Interviewer: How does a nanobody grip a mostly helical surface where glycines and nonpolar side chains lie among charged and polar ones? That is the problem posed by this PABC domain-containing protein from Euteleostomi.

The target sequence is MIRGPEQHLGAQLQAPMHLAGVHVQGQDPLSASMLAAAPPQEQKQMPGERLFPLIQNMQPTLAGKITGMLLELDNSELLHMLESPESLHSKVDEAVAVLQDQCAQEAVAYMH

The starting nanobody is EVQLVESGGGLVQAGGSLRLSCVASGIITDELPLAWYRQPPGNERDWVATIWREFTFYADSVKGRFTVSRDNAKNTLYLQMNSLEPEDTATYYCWDEDRDIWGQGTLVTVSS

Designer: Numbering is sequential along each chain, with no antibody scheme. Every structure and outcome here is computed, and none is confirmed by experiment. We compare each mutant with the template, the best design so far.

Interviewer: Take P33→L/D98→G. In the binder, P33 of CDR1 rests on target G64 and K65, while D98 of CDR3 forms a salt bridge with K65.

Designer: This is expected to hurt badly. The complex has no reliable predicted arrangement, and either edit could be responsible.

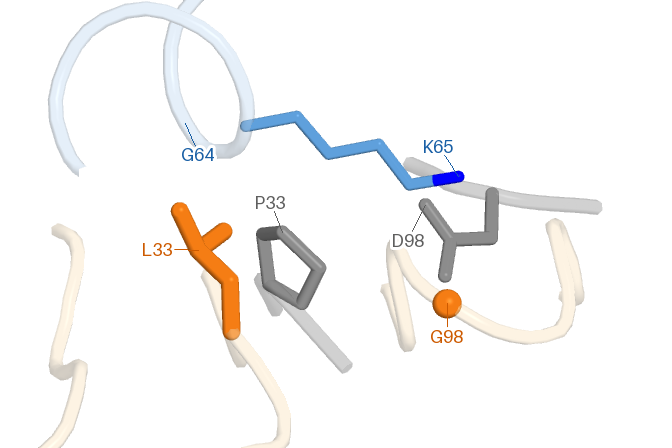
P33→L/D98→G near target G64 and K65, with old side chains gray, new ones orange and target residues blue. Throughout, dashed lines are the polar contacts of just the one model drawn; some don't hold up in repeat predictions, and the text doesn't count them.

Interviewer: What about P33→F alone, at that same G64 and K65 contact?

Designer: It is predicted to bind more tightly and becomes the template. F33 keeps both contacts, although D98 loses its salt bridge. Glycine leaves the helix surface exposed, and a broad ring may cover it better.

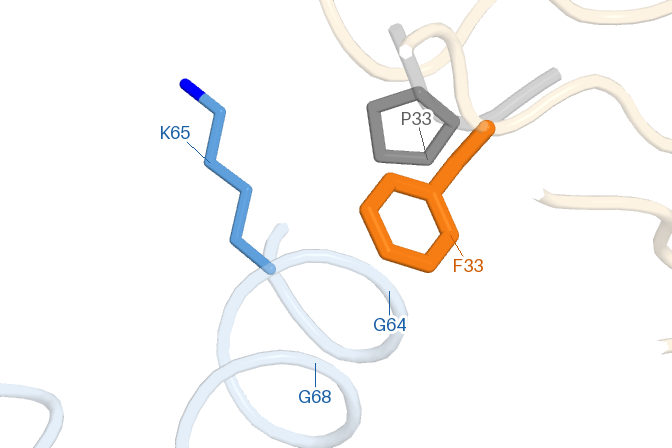
P33→F beside target G64, K65 and G68.

Interviewer: In CDR2, F55 now lies against target K44 and Q45. How does F55→D fare?

Designer: It is computed to be strongly unfavorable. D55 hydrogen-bonds to Q45 but sits against target E49, and the like charges probably repel. The binder shifts, gaining some contacts but losing others, including the hydrogen bond from its Y37 to target Q56.

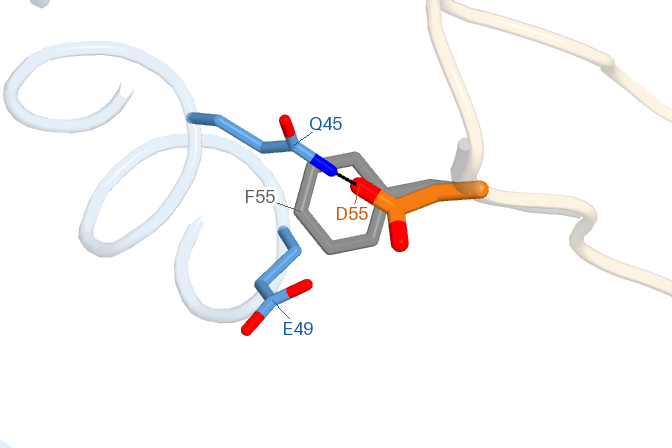
F55→D near target Q45 and E49, with the old binder laid onto the new pose.

Interviewer: E97 in CDR3 touches target L62 and G64 and hydrogen-bonds to the backbone of G64 and K65. And E97→D?

Designer: Binding is predicted to be much weaker. D97 retains only the bond to G64. Backbone amides at a helix's start welcome a carboxylate, and aspartate seems too short to engage them fully.

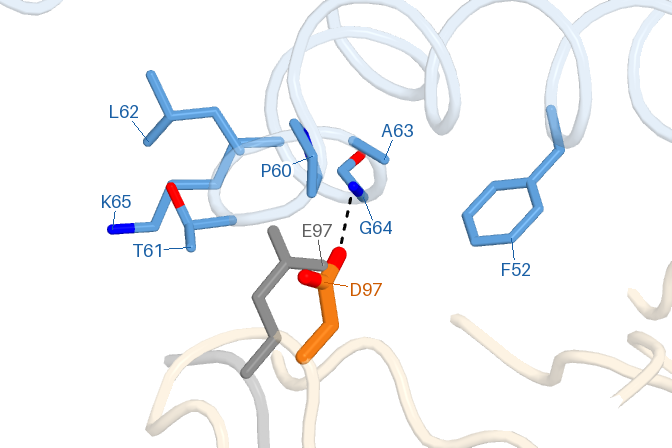
E97→D near target L62, G64 and K65.

Interviewer: Consider W52→Q/F57→M in CDR2. W52 covers target G68, and F57 meets G48, E49, F52 and T67.

Designer: The pair is expected to hurt greatly, and the binder's placement becomes uncertain. Flexible chains may replace flat rings poorly over these glycines, but the edits can't be separated.

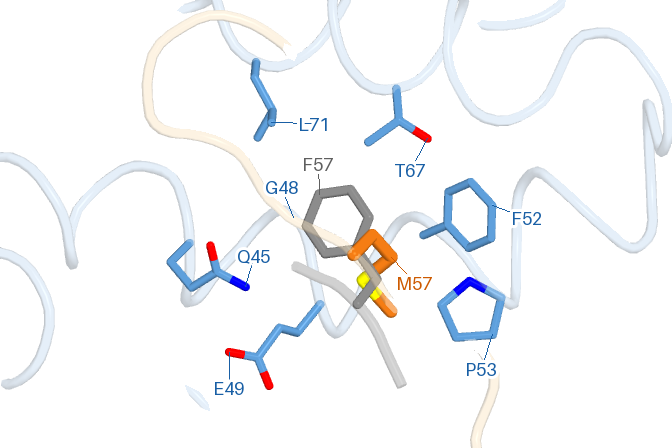
F57→M among target G48, E49, F52 and T67.

Interviewer: Next is F33→Q/D98→N. F33 sits on target G64 and K65, and D98 only grazes K65.

Designer: That is computed to be very unfavorable, with no dependable docking. Losing the ring is a plausible cause, though this mutant alone can't establish it.

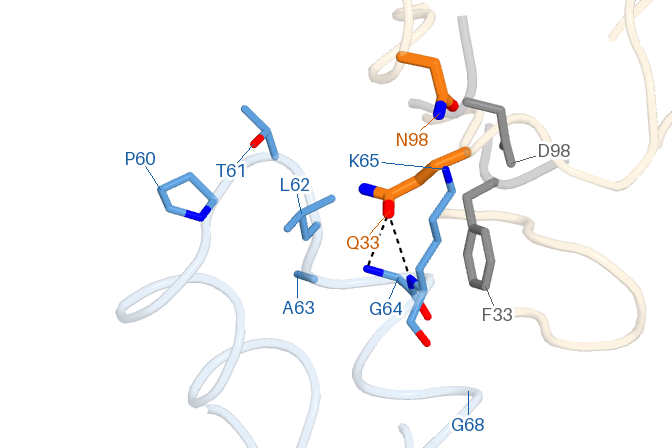
F33→Q/D98→N near target G64 and K65.

Interviewer: And T56→R/D98→N? T56 in CDR2 has a backbone hydrogen bond to target Q45, and D98 again just brushes K65.

Designer: This is expected to help, and both edits enter the template. R56 keeps the backbone bond, and N98 settles against K65. The contacts don't reveal which matters more. Since asparagine is tolerated here, glutamine at 33 looks the likelier problem in the previous mutant.

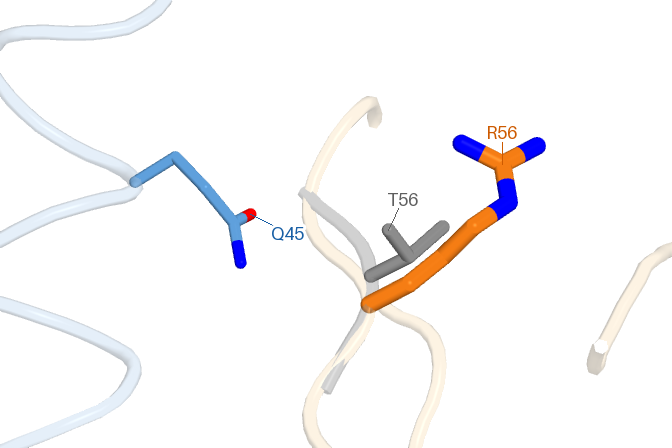
T56→R beside target Q45.

Interviewer: What of R53→G/E97→Y? Binder R53 has no stable partner, while E97 touches target T61, L62 and G64 and bonds to the G64 and K65 backbone.

Designer: It is predicted to bind far more weakly, without a well-defined pose. Tyrosine presumably can't reproduce the carboxylate's bonds, and glycine might also loosen CDR2.

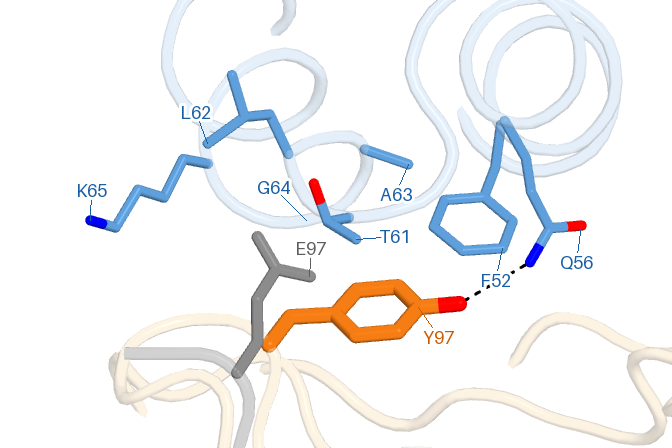
E97→Y near target T61, L62, G64 and K65.

Interviewer: In this template, F55 reaches target L71 as well as K44 and Q45. What does F55→V do?

Designer: It is expected to hurt considerably. V55 keeps K44 and Q45 but misses L71. Binder F57 loses target T67 and E97 loses T61, although R53 gains a salt bridge with target E72. A short, beta-branched side chain may fit poorly here.

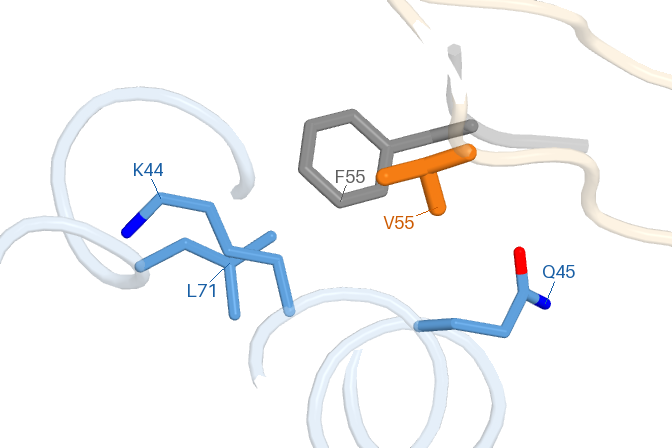
F55→V beside target K44, Q45 and L71.

Interviewer: W95 in CDR3 leans on target T61. How about W95→F?

Designer: The edit is computed to be highly unfavorable. F95 still meets T61, but the binder moves, and its Y37 gains a hydrogen bond to the backbone of target P60. Perhaps the larger ring helps set the binder's angle.

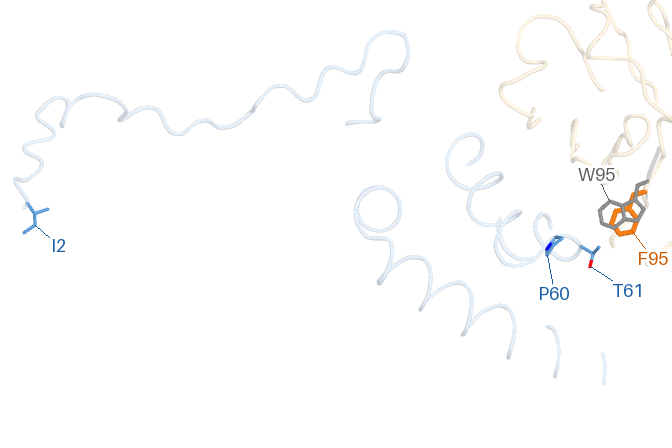
W95→F near target P60 and T61.

Interviewer: Then F33→L/E54→M. F33 covers target G64 and K65, and E54 in CDR2 scarcely reaches Q41 and Q45.

Designer: Much weaker binding is predicted, and no trustworthy pose emerges. Both mutants with leucine at 33 fare poorly, which casts suspicion on it, but each carries another edit.

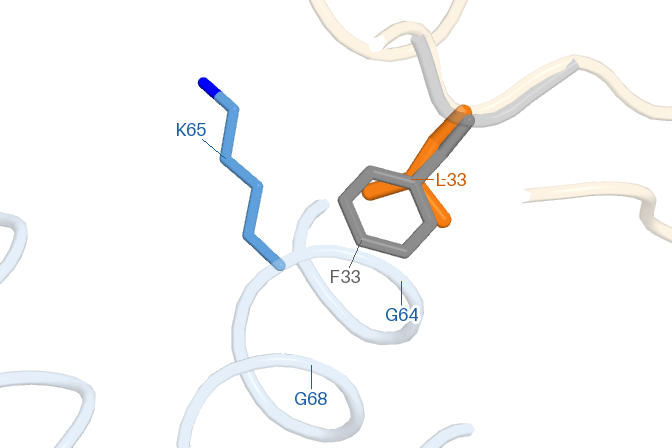
F33→L near target G64, K65 and G68, with the mutant laid onto the template's pose.

Interviewer: What happens with F57→K, where the ring contacts target G48, E49, F52 and T67?

Designer: It is expected to hurt severely, leaving the docking unresolved. Lysine could in principle pair with E49, but this patch apparently needs a broad nonpolar face.

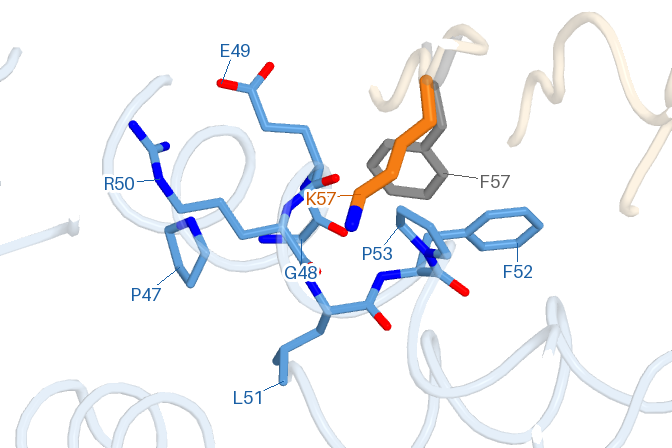
F57→K near target G48, E49 and F52, with the mutant laid onto the template's pose.

Interviewer: And E97→N, replacing the glutamate that touches target T61, L62 and G64 and bonds to the G64 and K65 backbone?

Designer: This is computed to be strongly unfavorable, with no convincing placement. Asparagine is both shorter and neutral, so it probably serves those backbone amides poorly.

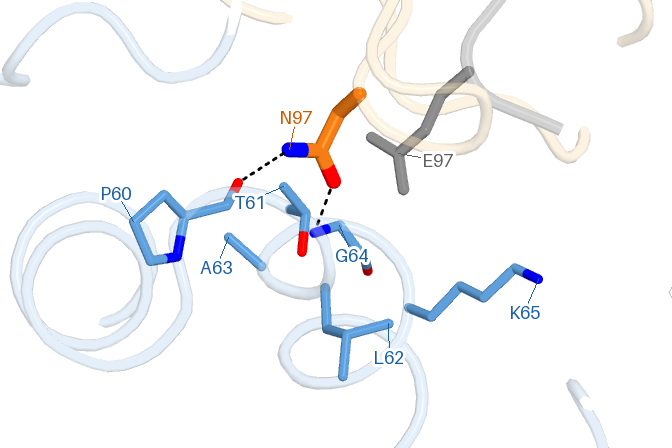
E97→N near target T61, L62, G64 and K65.

Interviewer: F33→Y/E97→V changes both the ring on target G64 and K65 and the glutamate bonded to their backbone. What follows?

Designer: It is predicted to bind much more weakly, and the pose is unclear. Valine's side chain can't hydrogen-bond, which could explain the whole loss, so tyrosine at 33 remains an open question.

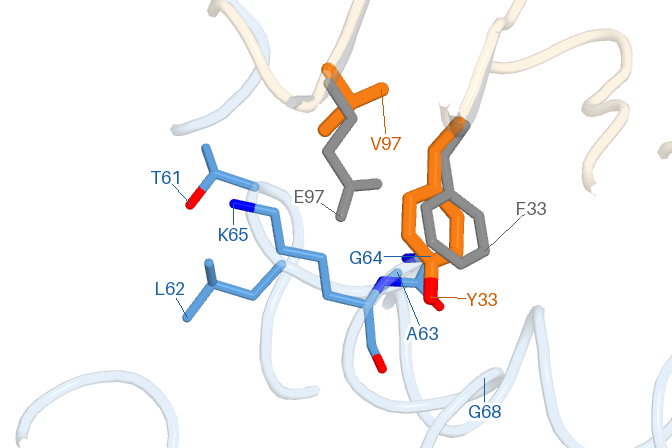
F33→Y/E97→V near target G64 and K65, with the mutant laid onto the template's pose.

Interviewer: How about E97→R/N98→W? E97 holds that same backbone, and N98 rests against target K65.

Designer: The pair is expected to hurt sharply, and the binder finds no settled position. Arginine would put a positive charge near the helix's start and K65, a likely mismatch. The tryptophan's share is unknown.

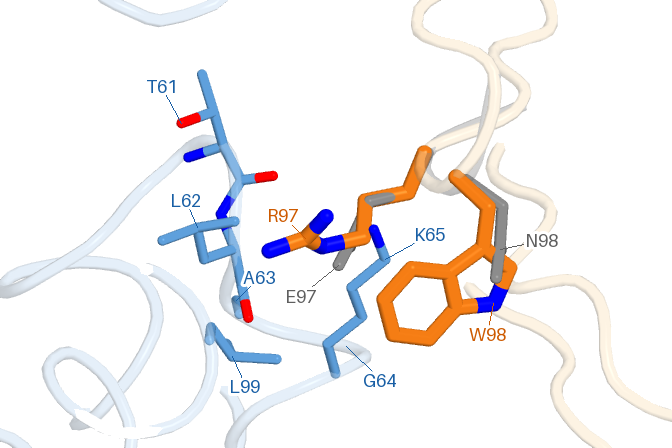
E97→R/N98→W near target T61, G64 and K65, with the mutant laid onto the template's pose.

Interviewer: Take F33→W/F55→L. F33 lies on target G64 and K65, and F55 on K44, Q45 and L71.

Designer: This is computed to be favorable and becomes the template. W33 gives up K65 but touches target F52, G64 and T67, and hydrogen-bonds to the G64 backbone. L55 keeps K44 and Q45, while F57 loses T67. The indole's size and hydrogen-bond donor may explain the gain, but neither edit is isolated. Leucine misses L71 just as valine does, so that contact doesn't seem essential.

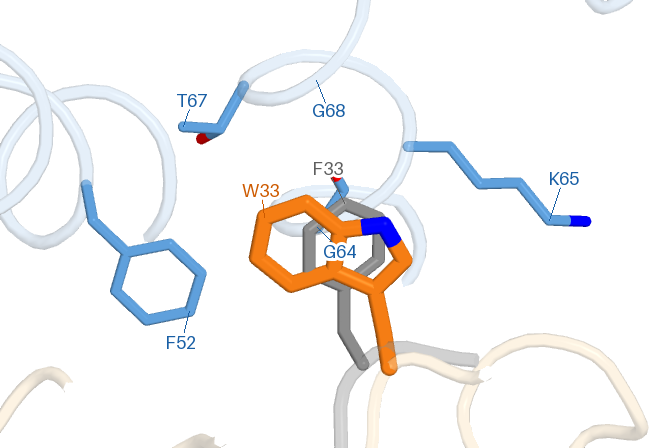
F33→W among target F52, G64 and T67.

Interviewer: Which design comes out best overall?

Designer: That last one. It carries P33→W/F55→L/T56→R/D98→N and is predicted to bind far more tightly than the start, with a confidently modelled interface.

Its sequence is EVQLVESGGGLVQAGGSLRLSCVASGIITDELWLAWYRQPPGNERDWVATIWRELRFYADSVKGRFTVSRDNAKNTLYLQMNSLEPEDTATYYCWDENRDIWGQGTLVTVSS

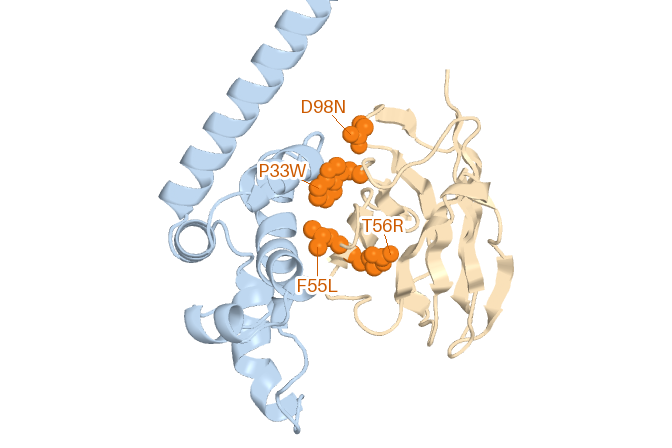
The final complex, with the target pale blue, the binder pale orange and side chains that differ from the start as orange spheres.

Interviewer: So what does this target want from a binder?

Designer: The predictions favor glutamate at binder position 97, with the reach and charge to engage the backbone of target G64 and K65. They also favor large rings: tryptophan or phenylalanine at 33 over G64, phenylalanine at 57 over G48 and F52, and tryptophan at 95 against T61.

Binder W52 covers target G68, W47 and T50 meet target F52, and Y37 bonds to Q56, though none of these is changed on its own. Position 55 suits phenylalanine, or leucine alongside W33. R56 and N98 are favored as a pair, and a salt bridge to K65 appears dispensable.

The predictions argue against replacing E97, shrinking W95, putting lysine at 57, or using valine or aspartate at 55.